# Substitutions in a minibinder against a bacterial TRAM domain-containing protein

Target, a bacterial TRAM domain-containing protein: MVMDLHLPVVVHFKEGEIRKGYTRNFAFFREHFDLTEVDIPTREEKGTVRIPLEDVKAVFYVKDFEGQPRYNPDPQAERSGFGDRVEVIFHDNETLVGYTPNYKEETNGFILYPADEKSNNEIVAVVRSATRAVKPEEKYSFFRP

Starting minibinder: QRILSAYRKEAVKKFAEKHAGRRSPRQVKIAFVLYAVNKGLSEEETEEMYKILKKALREIEEARKQ

The predicted pose of the binder on its target:
Amino acid sequence: MVMDLHLPVVVHFKEGEIRKGYTRNFAFFREHFDLTEVDIPTREEKGTVRIPLEDVKAVFYVKDFEGQPRYNPDPQAERSGFGDRVEVIFHDNETLVGYTPNYKEETNGFILYPADEKSNNEIVAVVRSATRAVKPEEKYSFFRP
Amino acid sequence: QRILSAYRKEAVKKFAEKHAGRRSPRQVKIAFVLYAVNKGLSEEETEEMYKILKKALREIEEARKQ
């Protein structure tokens, strides 16, 4: 098994549950994907469960399962991603802001890059059925090289 | 189909050029796995293409430092 493709994630469910573990087969077109759950205190694998995509709000690809509780993301951070800067509003009223290359091209979901590269989240896979709105959030005129 | 090998190499090179120098190695890995799985590639195909991707990224980054 090539460990590079077994990616650490925190899965947020539409009903508010959170599960943590590894996945290698998440895809927006699937009805299900597999999560090998991890017990956080021990870091031991607890077995693999099939998760219905219809239950999922978002999949957070993380640096660390416990996060960075002492770090506050910089709202003025330089863009580390490419594509449009958008605000995602979920049905539960949570909001995320990030950069997405092609959010209009996918009917089932899209990815977001956090603006702050020091964020614990590397990429967020947003399940579109969990969103109420996706709005452009243009901050400035671009004057990049 | 297995006859798409050359097409896969070209797709990997385009992916590498799009991401090189803009994303962390972890972000590129995650984005690529998401891309490959969304295209219906098997785990074995994804692993093979990811090895090609890593080589392409290294070559591009080394060339740009010149």

All structures and binding effects here were predicted by computation, and none was measured.

## 1. Glu43Ala

Glu43, in the binder's third helix, formed a salt bridge with target Arg24. Given Glu43Ala, the model expected essentially unaltered binding, and the starting design remained the baseline. Alanine only grazed target Leu5, and binder Gln27 lost contact with target Ile123. The salt bridge seemed dispensable, as exposed ion pairs often are.

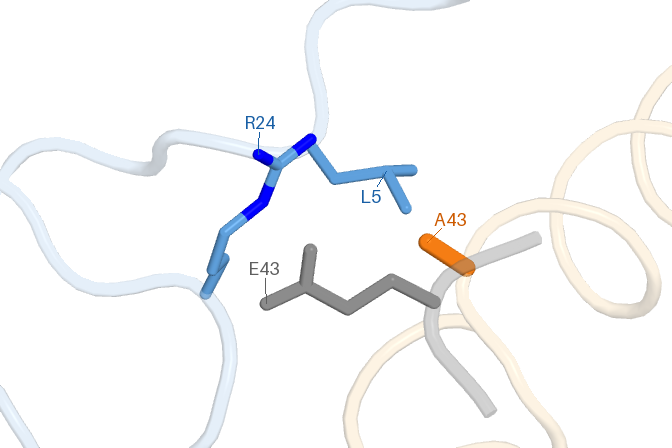
Glu43Ala beside target Leu5 and Arg24, with the old side chain gray, the new one orange and target residues blue. Throughout, dashed lines are the polar contacts of just the one model drawn; the discussion ignores those that don't recur across predictions.

## 2. Arg23Glu

Binder loop residue Arg23 lay against target Phe82 and Tyr113 and hydrogen-bonded to the latter. Under Arg23Glu, predicted binding was largely unaffected, so the baseline stood. Glutamate preserved both contacts and the hydrogen bond. Tolerance of a charge reversal suggested that covering these aromatic rings mattered more than the sign of the charge.

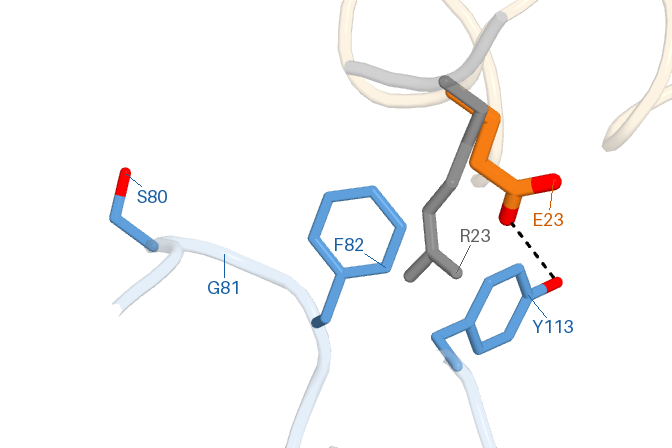
Arg23Glu with target Ser80, Gly81, Phe82 and Tyr113.

## 3. Asn38Glu

Asn38, in the binder's second helix, only brushed the target loop at Ala27, Phe28 and Phe29. Computationally, the binder carrying Asn38Glu bound more favorably than the baseline and replaced it. Glutamate settled against target Phe29, while binder Leu34 lost contact with target Phe26. Firmer engagement of the loop may have outweighed the repulsion expected from nearby target Glu106.

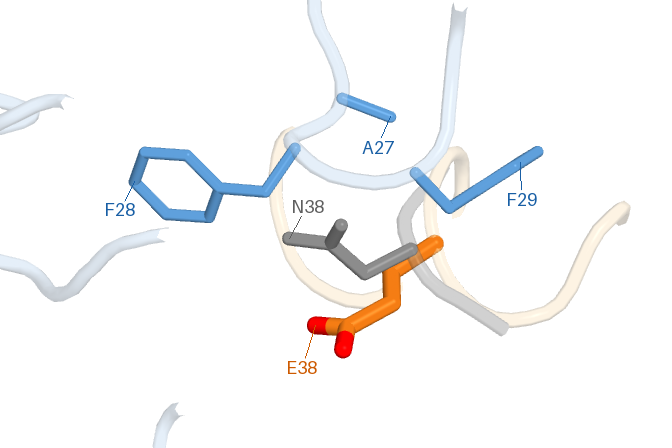
Asn38Glu with target Ala27, Phe28 and Phe29.

## 4. His19Ile + Gln27His

His19, in the binder's first helix, lightly touched target Tyr113. Gln27, in the second, contacted target Tyr113 and Glu122 and hydrogen-bonded to the Glu122 backbone. Given both substitutions, the model expected greatly diminished binding, and neither was kept.

Ile19 made no stable contact. His27 lay against target Phe82, Tyr113 and Ile123 but lacked the backbone bond. Binder Arg23 also lost its hold on target Tyr113. A rigid ring may have been a poor stand-in for glutamine's flexible amide, although the two substitutions' effects could not be separated.

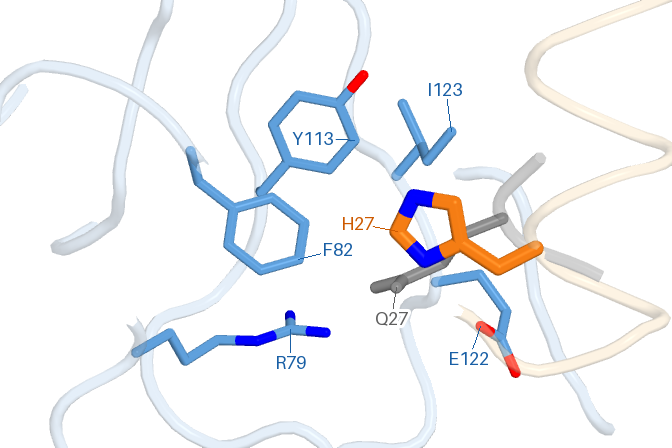
Gln27His with target Arg79, Phe82, Tyr113, Glu122 and Ile123.

## 5. Leu34Lys

Leu34, in the binder's second helix, rested on the target strand residues Tyr61 and Ile111. Under Leu34Lys, predicted binding was worse, and leucine stayed. The binder shifted on the target, with lysine contacting Ile111 and Tyr113. Binder Arg23 lost its contact with target Phe82 and its hydrogen bond to Tyr113. Accommodating a charge on this hydrophobic patch probably forced the rearrangement.

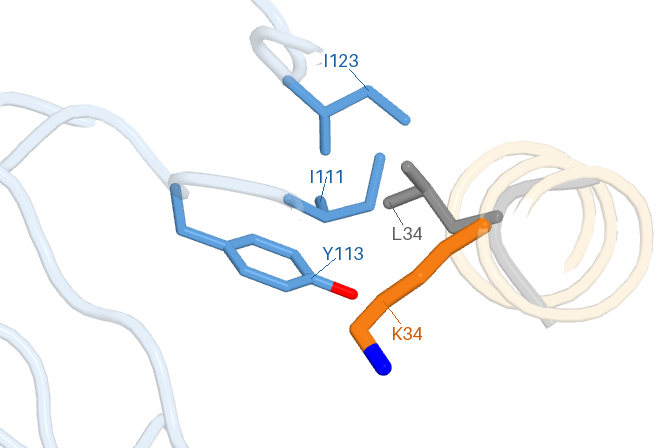
Leu34Lys with target Ile111, Tyr113 and Ile123, the old binder laid onto the new pose.

## 6. Glu38Asp

Binder Glu38 contacted target Phe29 and sat near the like charge of target Glu106. Computationally, the binder carrying Glu38Asp bound comparably to the baseline, which kept glutamate. The shorter aspartate still reached Phe29, without the close approach to Glu106. Either acid apparently could supply the loop contact, and relieving the repulsion brought no evident benefit.

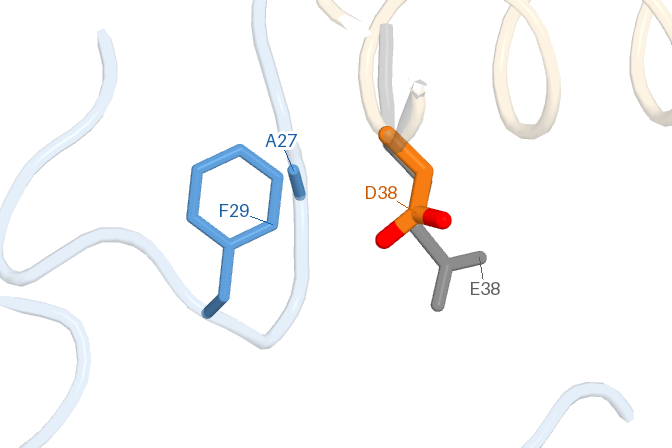
Glu38Asp with target Ala27 and Phe29.

## 7. Glu43Asn

In the baseline, binder Glu43 touched target Leu5 and Arg24, forming a salt bridge with the arginine. Given Glu43Asn, the model expected much the same binding, and the substitution was dropped. Asparagine retained the Leu5 contact and hydrogen-bonded to Arg24. As with alanine, the result implied that this position did not need a negative charge.

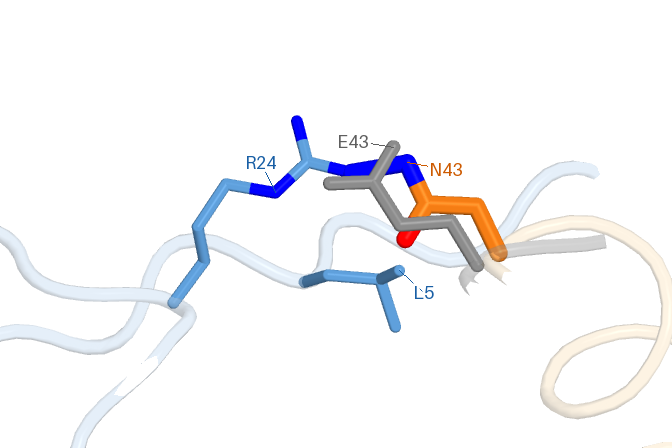
Glu43Asn with target Leu5 and Arg24.

## 8. Arg26Gly

Arg26, early in the binder's second helix, formed a salt bridge with target Glu122 and a hydrogen bond to the backbone of target Val62. Under Arg26Gly, predicted binding hardly changed, and the baseline was retained. Glycine only skimmed Glu122. The backbone of binder Arg22 gained a hydrogen bond to target Arg79 as Arg22 left target Gly81. Either this compensated, or Arg26 had contributed less than its contacts suggested.

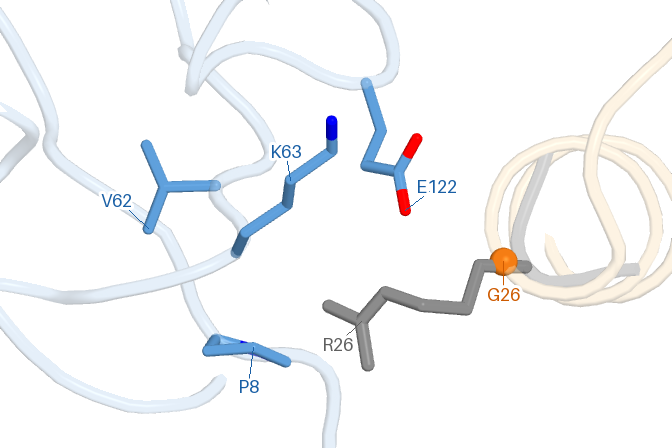
Arg26Gly with target Pro8, Val62, Lys63 and Glu122.

## 9. Arg22Asn

Binder loop residue Arg22 leaned on target Gly81. Computationally, the binder carrying Arg22Asn bound about as well as the baseline and was not adopted. Asparagine made only glancing contact with target Ser80 and Phe82. Binder His19 took over from Arg23 in hydrogen-bonding to target Tyr113, Arg23 bonded to the target Phe82 backbone, and binder Ser24 lost its bond to target Glu122. These exchanges may have roughly cancelled.

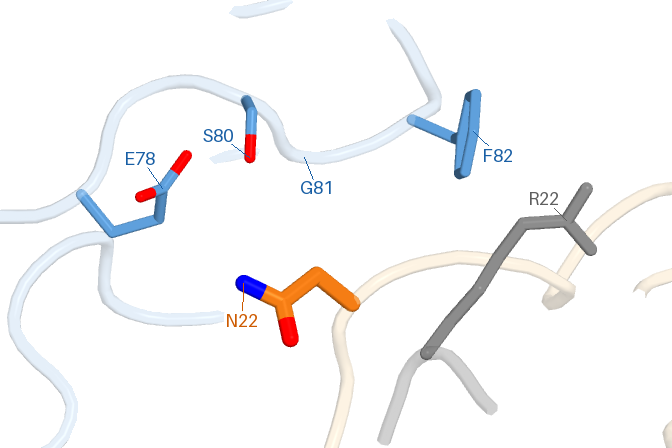
Arg22Asn with target Glu78, Ser80, Gly81 and Phe82.

## 10. Leu34Glu

Binder Leu34 still covered target Tyr61 and Ile111. Given Leu34Glu, the model expected sharply diminished binding, and the substitution was rejected. Glutamate lost Tyr61 and scarcely reached Ile111, while binder Arg26 lost its bond to the target Val62 backbone. The likely cost was giving up hydrophobic packing and placing a carboxylate, which strongly prefers water, against a nonpolar surface.

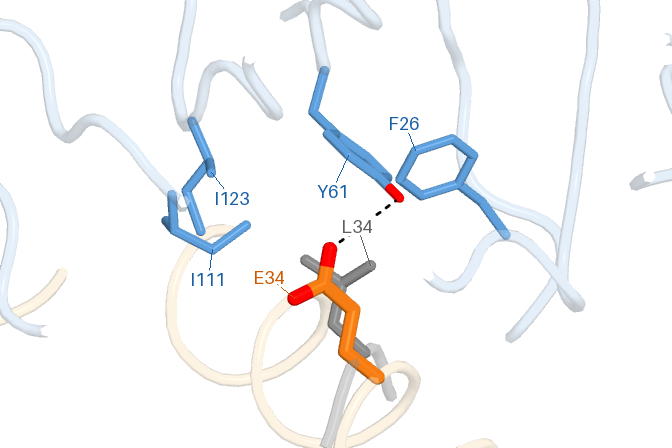
Leu34Glu with target Phe26, Tyr61, Ile111 and Ile123.

## 11. Leu34Phe

This step exchanged the same binder leucine, seated on target Tyr61 and Ile111, for an aromatic residue. Under Leu34Phe, predicted binding was worse, so leucine again stayed. Phenylalanine kept both contacts and added target Phe26, while contacts with target Met3 and Leu5 were reshuffled elsewhere. These changes did not clearly explain the decline. The site may have required leucine's size and shape as well as its hydrophobicity.

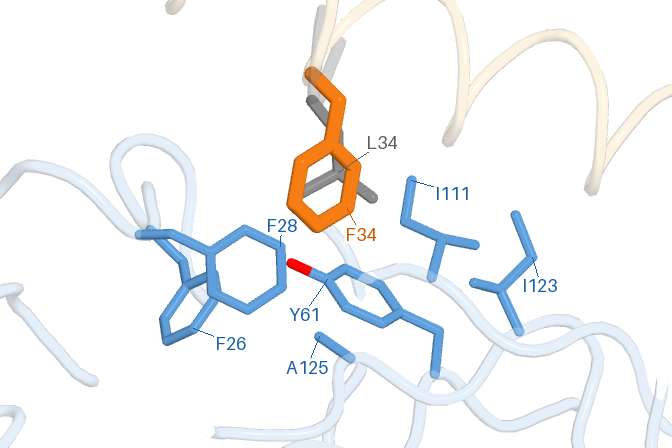
Leu34Phe with target Phe26, Phe28, Tyr61, Ile111, Ile123 and Ala125.

## 12. Val37Asn

Val37, in the binder's second helix, sat against the target loop residue Asn25. Computationally, the binder carrying Val37Asn bound more favorably and became the baseline.

Asparagine contacted target Asn25 and Phe26 and hydrogen-bonded to the backbone of target Arg24 and Phe26. Binder Glu38 moved from target Phe29 to Ala27 and Phe28, and binder Lys29 gained a salt bridge with target Asp4. An amide can both donate and accept hydrogen bonds, so it probably satisfied loop backbone groups that valine could only cover.

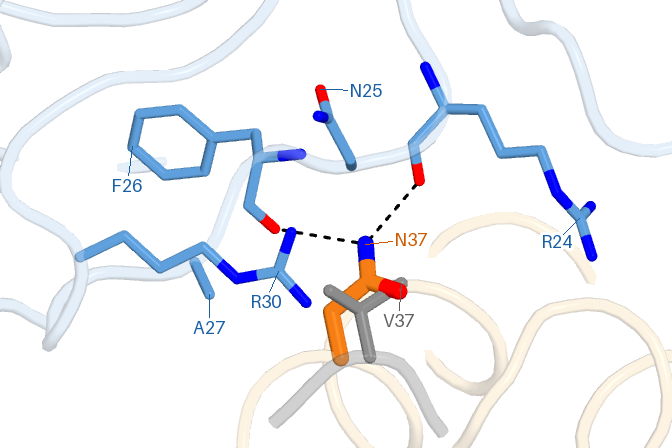
Val37Asn with target Arg24, Asn25, Phe26, Ala27 and Arg30.

## 13. Lys18Gln + Arg23Pro

Binder Lys18 had no persistent target contact, whereas binder Arg23 lay on target Phe82 and Tyr113 and hydrogen-bonded to the tyrosine. Given both substitutions, the model expected diminished binding, and the pair was discarded.

Gln18 likewise stayed clear of the target. Pro23 touched both rings without the hydrogen bond, and binder Lys29 lost contact with target Leu7. Proline may have constrained the loop unfavorably, but this step did not isolate it from Lys18Gln.

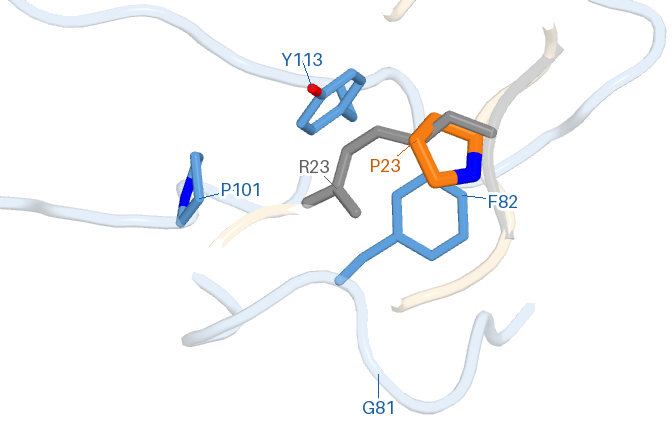
Arg23Pro with target Gly81, Phe82, Pro101 and Tyr113.

## 14. Glu47Gln

Glu47, in the binder's third helix, touched target Val2. Under Glu47Gln, predicted binding was about the same, leaving the baseline in place. Glutamine instead contacted target Met3 and hydrogen-bonded to its backbone. The target's N-terminal segment seemed to accept either polar side chain, with no net reward for the new bond.

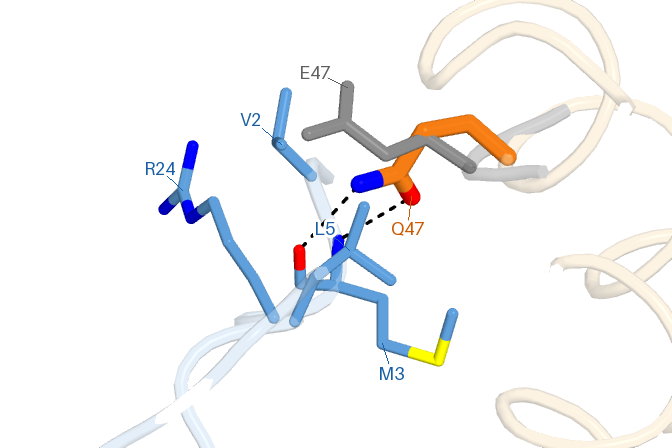
Glu47Gln with target Val2, Met3, Leu5 and Arg24.

## 15. Arg22Lys

Binder Arg22 by now only skimmed target Ser80, Gly81 and Phe82. Computationally, the binder carrying Arg22Lys bound comparably to the baseline, and arginine was retained. Lysine kept the positive charge and just brushed Phe82. Together with the asparagine result, this suggested a peripheral position with little side-chain preference.

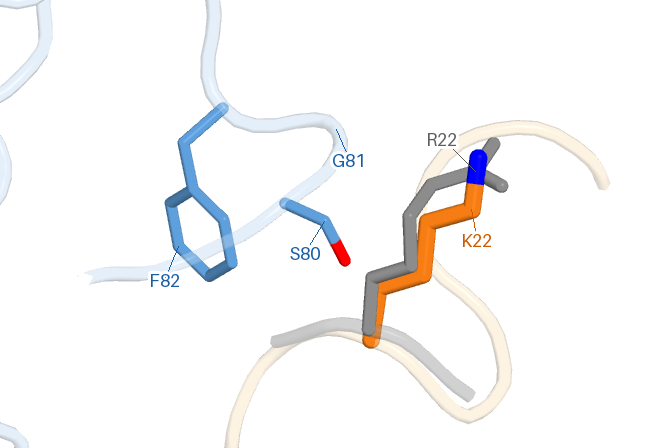
Arg22Lys with target Ser80, Gly81 and Phe82.

## 16. Arg23Tyr + Thr46Val

Binder Arg23 contacted target Phe82 and Tyr113, hydrogen-bonding to the latter. Thr46, in the binder's third helix, lightly touched target Leu5 and Arg24. Given both substitutions, the model expected improved binding, and the pair entered the baseline.

Tyr23 lay against both aromatic residues without the hydrogen bond, and Val46 only grazed Leu5. Binder Glu38 gained a bond to the target Phe29 backbone and lost contact with Ala27. Aromatic packing by tyrosine was a plausible cause, as was a more hydrophobic residue at 46, but neither substitution was tested alone.

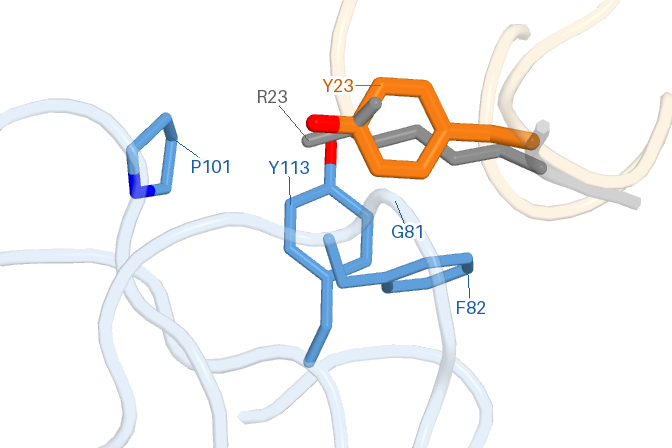
Arg23Tyr with target Gly81, Phe82, Pro101 and Tyr113.

## Final design

The best design carried Arg23Tyr + Val37Asn + Asn38Glu + Thr46Val. Its interface was modelled with confidence, and it was predicted to bind far better than the starting design.

Final minibinder: QRILSAYRKEAVKKFAEKHAGRYSPRQVKIAFVLYANEKGLSEEEVEEMYKILKKALREIEEARKQ

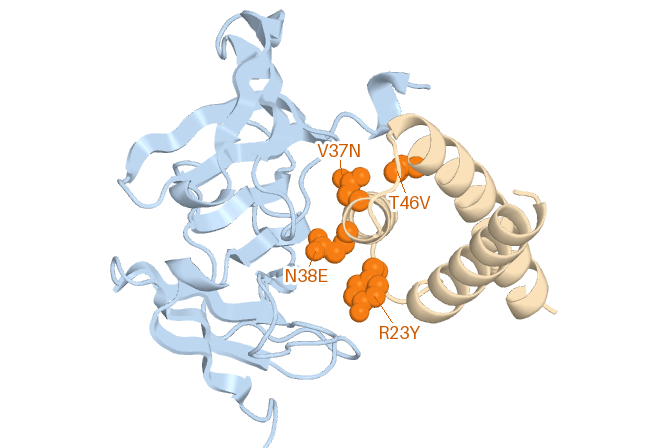
The final complex, with the target pale blue, the binder pale orange and side chains that differ from the start as orange spheres.

## What the predictions favored for this target

The binder's second helix carried most of the interface. At its center, the predictions favored leucine at 34, which finished against target Phe26 and Tyr61. Either charge, or a bulkier ring, weakened predicted binding there. Binder Ile30 and Val33 extended the nonpolar surface across target Leu5, Leu7, Tyr61 and Ile123, though neither was varied.

Around this core, the predictions favored polar side chains able to reach the target's backbone. Binder Asn37 bonded to target Arg24 and Phe26, and binder Glu38 to target Phe28 and Phe29, with aspartate comparable at 38 in an earlier baseline. Binder Lys29, never varied, bonded to target Asp4, and binder Gln27 to target Glu122. His19Ile + Gln27His was a combination to avoid.

At binder position 23, the predictions favored a side chain covering target Phe82 and Tyr113. Arginine and glutamate were comparable, tyrosine with Thr46Val was better, and proline with Lys18Gln was worse. Binder positions 22, 26, 43 and 47 tolerated the replacements tried, even where salt bridges disappeared. Overall, the model favored a well-fitted hydrophobic center bordered by hydrogen bonds to the target's backbone, with little reliance on individual peripheral ion pairs.